The target is a fungal magnesium-dependent phosphatase, or possibly one domain of it. The site is built mostly from loops, with a little strand and helix, and it mixes acidic, basic and aromatic side chains.

Target sequence: MVRKLVKSNAPPSASSLDTPLQCFTDSLPLPKLFVFDLDYTLWPFWVDTHVTPPIKASPDHTSAKDRSGESYAFYSEVPSVLAQLKSNGIKVGAASRTSAPDLGREMLRLLHVTDADGKKKKAIEFFDQLEIYPGSKITHFNKLQKSTGIRYEDMLFFDDEARNRNVESLGVKMCLVRDGVNRSEINRGVREWRQMHGHDTKSPTSADEKIDADTPVEADDEN

The starting design is a 64-residue minibinder: MKLSKEDAALKIFMAFVRFGFNAKDDLDNLSESSSEKKVEEVKKDIKESLEMTSAFIKNVIDAL

Computed backbone of the complex, before any changes:
């Protein structure tokens, strides 16, 4: 890999997506499982509501069209994020409450991601576990923990809906995204996860063993 | 290809159902002990969800 010199405030467009995410370059701890919601987190639509099946991929697999001719794609930086997570050996999960689980999976098959070796692969191949069905995400995360063996405190979750913060009662760190996942949101989420667990300080982490984060008096953390 | 009457009706119905279930879940997170800040955040979230639902339904109507 050729070393890039990055000194300007305005990186070239192609090199900015090829540049390793900052959180992968600082040698600090990383979450062992990244979990993503689908709708308005990886793509700007509700797959069970906006999409009129069937769907068919564009020739380059960057989008899919539905029966009404409407096109659907990831947020622009999502493919790069998925590729970098996989190239760094990080496990990835999906947790979605959609009422159209089969359509959600089909969208992940039709949209492709170029991996770190330059090979185009179905986006679904970048996920180690998919939990896609209606209901409280507590159920999704219980199944993710069982199937992966990864502790809840080693999970970092991205979702656009504050109602899904109930998973934090398990020890999962949730990051609320307003405009979908991008490189900035990934770096912010990792920084917040590190701060929560003392991974950016010298303190050993017995804190992940105790959920006293929910005992501070009337804390805003109650969200 | 234009949106059929049947598809439009289903999309409108699903949008309201989705909004209703999400709003109920948001409201179920409130209790008499909830802080004023939490109450305002829940109200904001429900209002934002309503705006998104309305915008989607208007788009469905325009696609007839």
């Amino acid at each position: 890999m050729v070393r890039k010199l990055v000194k300007s405030n305005a990186p070239p467009s192609a090199s900015s997506l090829d540049t390793p995410l900052q959180c992968f370059t600082d040698s600090l701890p990383l979450p062992k499982l990244f979990v993503f919601d689908l709708d308005y987190t990886l793509w700007p639509f509700w797959v069970d509501t906006h999409v009129t099946p069937p769907i068919k991929a564009s020739p380059d697999h960057t989008s899919a069209k539905d029966r009404s001719g409407e096109s659907y794609a990831f947020y622009s930086e999502v493919p790069s994020v998925l590729a970098q997570l996989k190239s760094n050996g990080i496990k990835v999960g999906a947790a979605s409450r959609t009422s159209a689980p089969d359509l959600g999976r089909e969208m992940l098959r039709l949209l492709h991601v170029t991996d770190a070796d330059g090979k185009k692969k179905k986006a679904i191949e970048f996920f180690d576990q998919l939990e896609i069905y209606p209901g409280s995400k507590i159920t999704h995360f219980n199944k993710l923990q069982k199937s992966t063996g990864i502790r809840y405190e080693d999970m970092l979750f991205f979702d656009d809906e504050a109602r899904n913060r109930n998973v934090e009662s398990l020890g999962v760190k949730m990051c609320l995204v307003r405009d979908g996942v991008n490189r900035s949101e990934i770096n912010r989420g990792v920084r917040e996860w590190r701060q929560m667990h003392g991974h950016d300080t010298k303190s050993p982490t017995s804190a992940d063993e105790k959920i006293d984060a929910d005992t501070p008096v009337e804390a805003d953390d109650e969200n | 290809m234009k949106l059929s009457k049947e598809d439009a009706a289903l999309k409108i119905f699903m949008a309201f159902v989705r909004f209703g279930f999400n709003a109920k879940d948001d409201l179920d997170n409130l209790s008499e002990s909830s802080s004023e800040k939490k109450v305002e955040e829940v109200k904001k979230d429900i209002k934002e969800s309503l705006e998104m639902t309305s915008a989607f339904i208007k788009n469905v109507i325009d696609a007839l």

Its first helix forms salt bridges with target D48, R67, R97 and R163, while its second rests against target Y40, W46, T49 and H50. All structures and binding effects here are computed predictions, not laboratory measurements. Each candidate is compared with its parent, the best design so far.

If the binder is given M52R, it is predicted to bind the target better. On the second helix, methionine lies against target Y40 and W46. Arginine keeps both contacts and adds a salt bridge to target D160 as the pose shifts. Its long stem and charged tip probably suit a spot where aromatic rings sit beside an acid. This candidate becomes the parent.

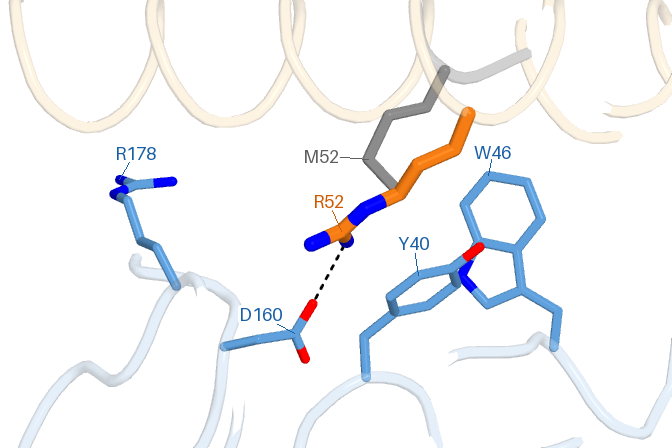
M52R, with the old side chain gray, the new one orange, and target Y40, W46, D160 and R178 blue. Here and below, any dashes link polar atoms that lie close in one sampled model; only those that persist from model to model count as bonds in the text.

S49D in the binder is expected to lower affinity sharply. Serine and aspartate both merely graze target W46 from the second helix, but the binder moves and its R18 loses a salt bridge to target D48. The mutated residue's own contacts do not explain the drop.

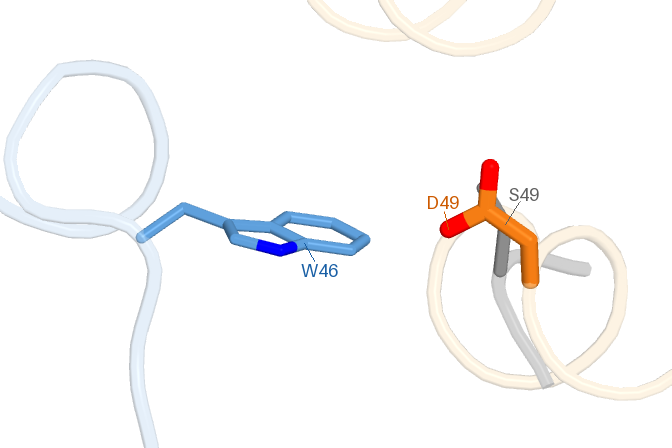
S49D beside target W46.

With N22E, the modelled binder appears to bind far less tightly. The parent's N22, on the first helix, hydrogen bonds through its backbone to target R163. The candidate cannot be placed reliably, so what glutamate does there is unknown.

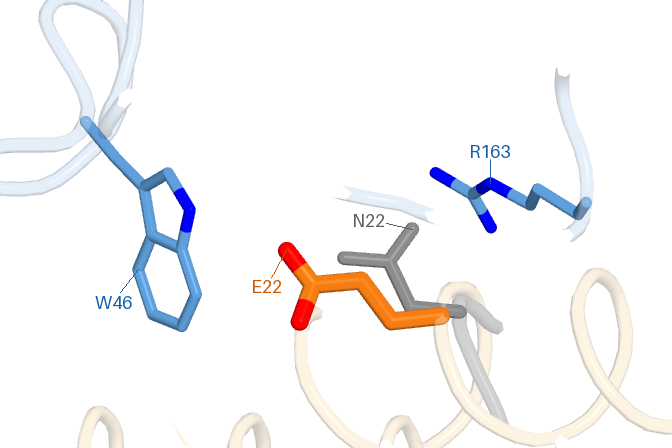
N22E overlaid on the parent's pose, near target W46 and R163.

Given K11W and E48Y, the binder is predicted to bind much worse. Lysine had hydrogen bonded to target T52, and glutamate had paired with target R178. No dependable pose emerges with the two aromatic replacements, and either could be responsible.

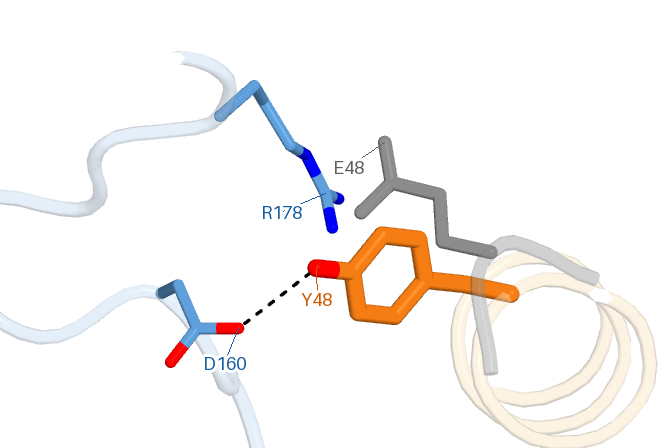
E48Y with target D160 and R178.

E41Q is expected to weaken binding greatly. This second-helix glutamate touches target A162, forms a salt bridge with target R165 and hydrogen bonds through its backbone to target R178. Glutamine holds no lasting contact in the shifted pose. Since the two are nearly the same shape, the negative charge probably matters in this parent.

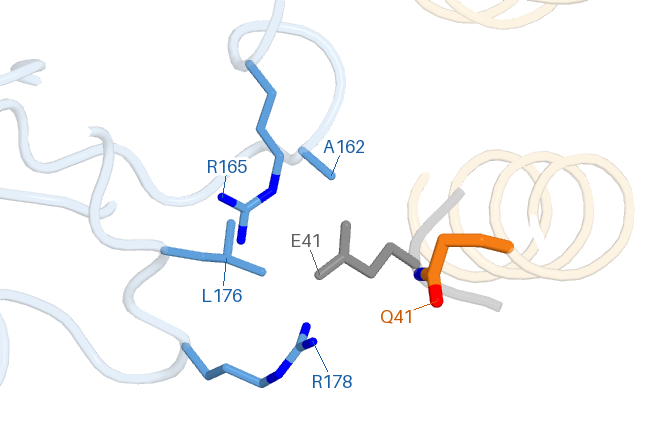
E41Q among target A162, R165, L176 and R178.

With E41Q and F56Y together, the binder appears far weaker in the prediction. The pair removes that same charge and adds a hydroxyl to the ring lying against target H50, leaving the pose uncertain. E41Q already fares badly alone, so this says little about tyrosine.

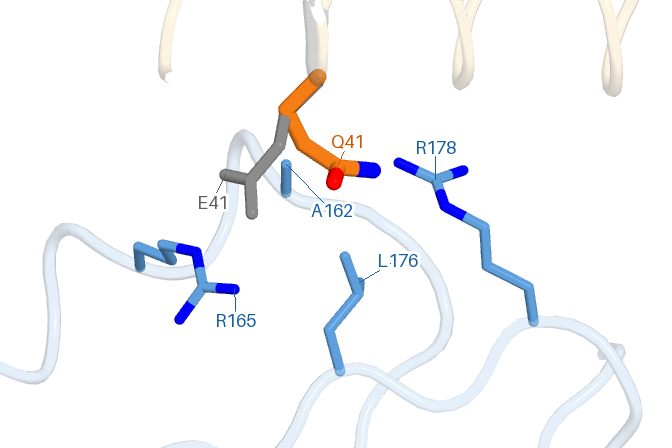
E41Q overlaid on the parent's pose, near target A162, R165 and R178.

If the binder receives M14R and D45Y, it is predicted to bind better. On the first helix, methionine had no stable contact, whereas arginine lies against target T49 and hydrogen bonds to target T52 and the backbone of V51. On the second, aspartate had a salt bridge to target R178 and a hydrogen bond to the target's A162 backbone; tyrosine gives these up and rests on target A162 and R163.

The pose adjusts, bringing binder R18 to target E161 and binder N22 to target R97. Arginine's reach and tyrosine's broad ring may both help, but their effects cannot be separated. Both are carried forward.

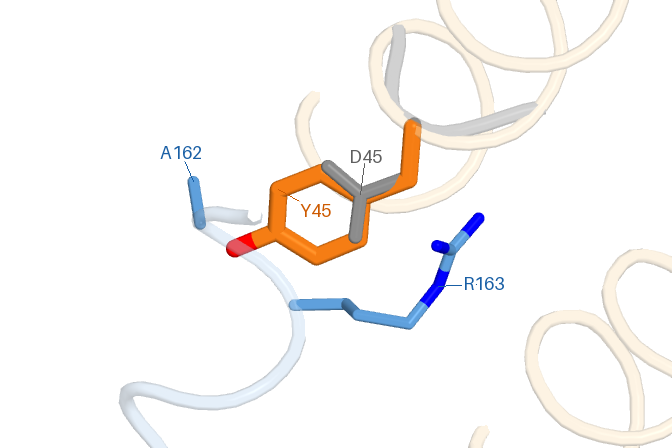
D45Y by target A162 and R163, with the old binder overlaid on the new pose.

K11H and R18I are expected to cut affinity steeply. Lysine's hydrogen bond to the target's H50 backbone gives way to a glancing histidine contact. Binder R18 had lain against target W46 while bridging D48 and E161, but isoleucine only brushes target S99. Losing a positive charge between two acids is a plausible cause, though not an isolated one.

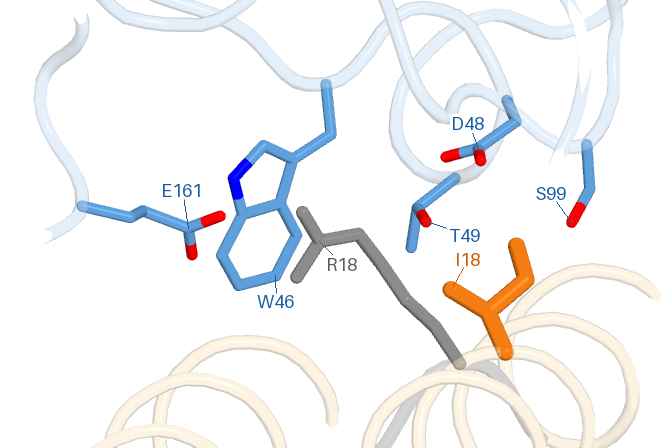
R18I with target W46, D48, S99 and E161.

With S49Q, the modelled binder appears to hold the target much less tightly. Serine skims target R163 in this parent, and glutamine skims target W46. The pose shifts and binder R14 loses its hold on target T49, V51 and T52. Taken with S49D, this suggests that the position needs a small side chain.

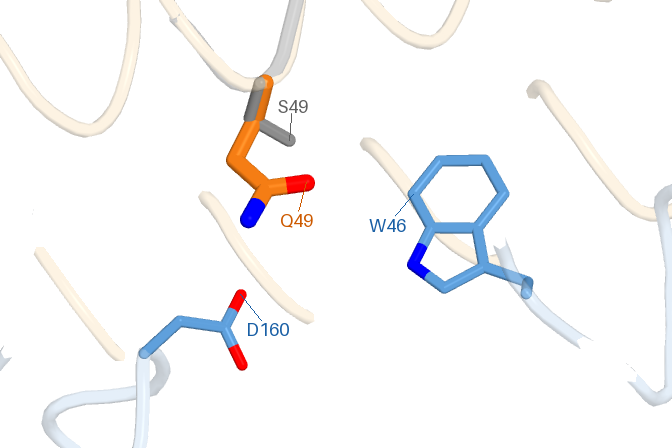
S49Q near target W46 and D160, with the parent overlaid on the new pose.

Given D25S, the binder is predicted to bind far worse. A salt bridge from the first helix to target R97 becomes a hydrogen bond, and binder R18 and R52 lose bridges to target E161 and D160, respectively. The charge pair may steady the wider network in a way that short, neutral serine cannot.

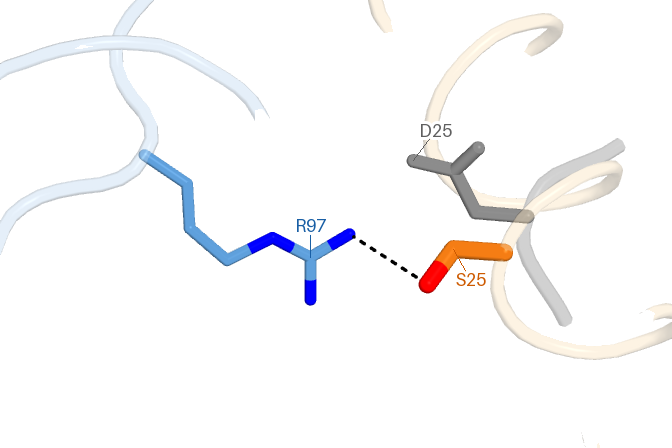
D25S beside target R97.

R14V and Y45Q are expected to lower affinity substantially. Valine still touches target T49 but cannot make arginine's hydrogen bonds. Glutamine trades tyrosine's packing for contact with target E161 and hydrogen bonds to the target backbone at D160 and A162. The shifted pose gains some salt bridges and loses others, and the new contacts seem not to repay the losses.

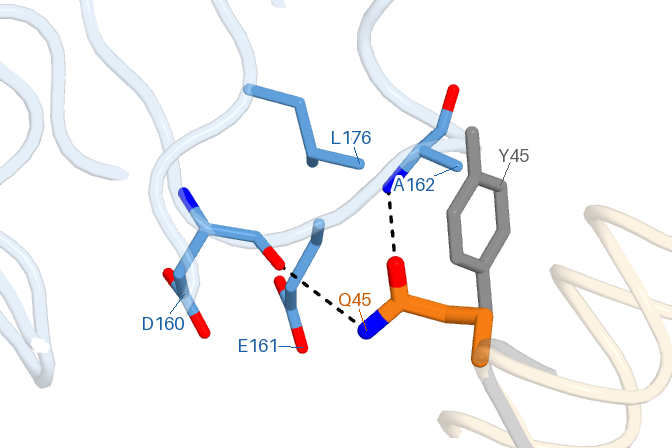
Y45Q near target D160, E161 and A162, with the parent overlaid on the new pose.

With R18N and N22I, computed binding appears far weaker. Asparagine lacks the charge that paired with target D48 and E161, and isoleucine's side chain cannot hydrogen bond to target R97. Either loss could matter, but the pose is too uncertain to show new contacts.

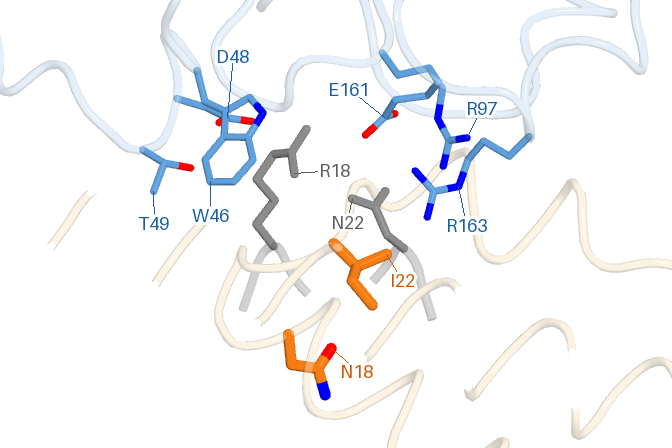
R18N and N22I overlaid on the parent's pose, near target W46, D48, R97, E161 and R163.

If the binder takes R52H and F56I, it is predicted to bind much worse. Both new residues still touch target W46. However, histidine loses arginine's salt bridges to target D160 and E161, and isoleucine keeps target T49 but loses H50. Contact with the tryptophan is apparently not enough.

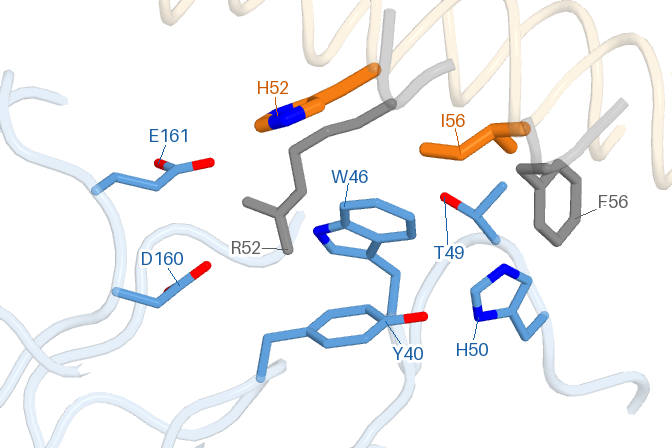
R52H and F56I with target W46, T49, H50, D160 and E161.

D26L is expected to reduce affinity severely. The first-helix aspartate forms a salt bridge with target R163, which nonpolar leucine cannot do. That may explain the result, although there is no trustworthy pose to inspect.

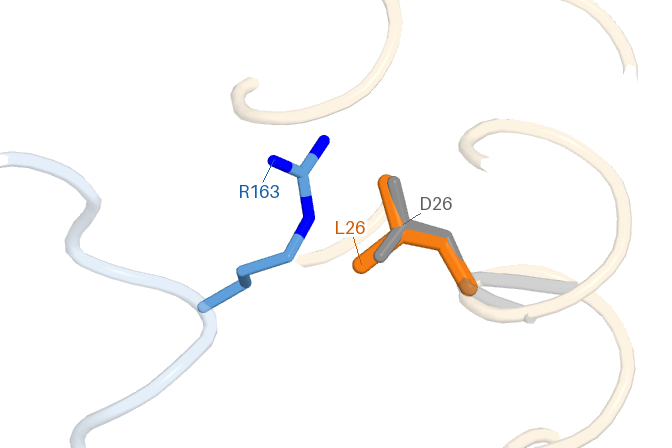
D26L overlaid on the parent's pose, beside target R163.

With F13K and V42I, the modelled binder appears to bind more tightly. Neither position, one on each helix, keeps in contact with the target before or after, so contacts do not explain the gain. An effect on the binder's own fold is possible. Both mutations join the parent.

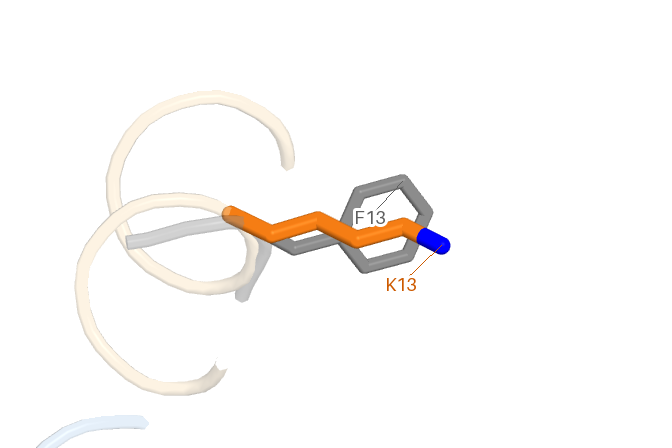
F13K, with no target residue near enough to draw.

Given R52Y, the binder is predicted to bind far worse. Tyrosine stays against target W46 and hydrogen bonds to target H50, but forfeits the bridges to target D160 and E161. Along with methionine and histidine at this position, it points to the value of arginine's charge.

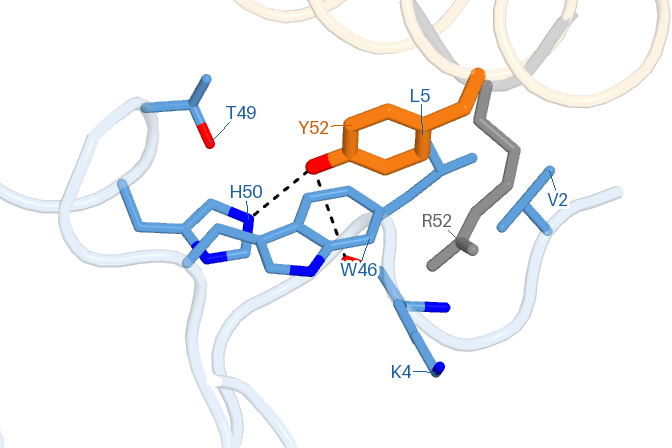
R52Y near target W46, T49 and H50, with the parent overlaid on the new pose.

R18K and D26K are expected to lower affinity greatly. In a different pose, binder K18 retains target W46 and D48 and touches T49, but misses E161. Binder K26 hydrogen bonds to the target's D160 backbone instead of pairing with target R163. Reversing a charge beside that arginine may drive the rearrangement, so R18K cannot be judged alone.

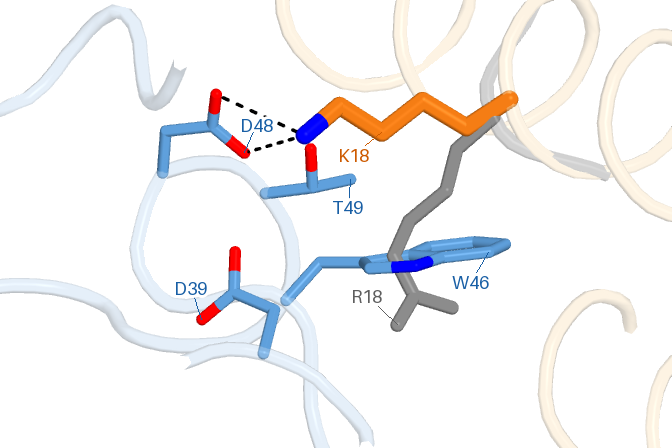
R18K near target W46, D48 and T49, with the parent overlaid on the new pose.

The best design carries F13K, M14R, V42I, D45Y and M52R. It is predicted to bind far better than the start, with a confidently modelled interface.

Final sequence: MKLSKEDAALKIKRAFVRFGFNAKDDLDNLSESSSEKKVEEIKKYIKESLERTSAFIKNVIDAL

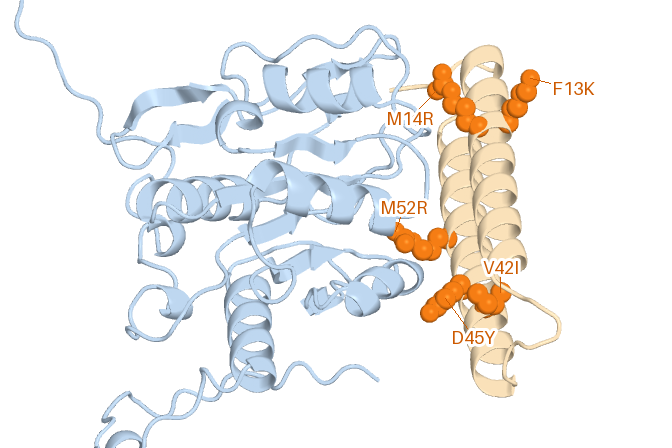
The final complex, with the target pale blue, the binder pale orange and the mutated side chains as orange spheres.

For this target, the predictions favor matched charges around an aromatic patch. Binder R18 and R52 both lie against target W46 while reaching the acids among target D48, D160 and E161. Binder D25 and D26 answer target R97 and R163, with neutral, polar N22 touching both. Binder R14 and K11 offer hydrogen bonds to the target loop from H50 to T52. The rings of binder Y45 and F56 cover target A162 and R163, and target W46, T49 and H50, respectively. Support for binder positions 11, 14, 18, 45 and 56 comes only from paired mutations, as does that for K13 and I42 outside the interface.

The predictions disfavor removing or reversing the matched charges, even when a hydrogen bond takes a salt bridge's place. They also argue against glutamate at binder position 22, and against replacing the small serine at binder position 49 with aspartate or glutamine, however little it seems to touch.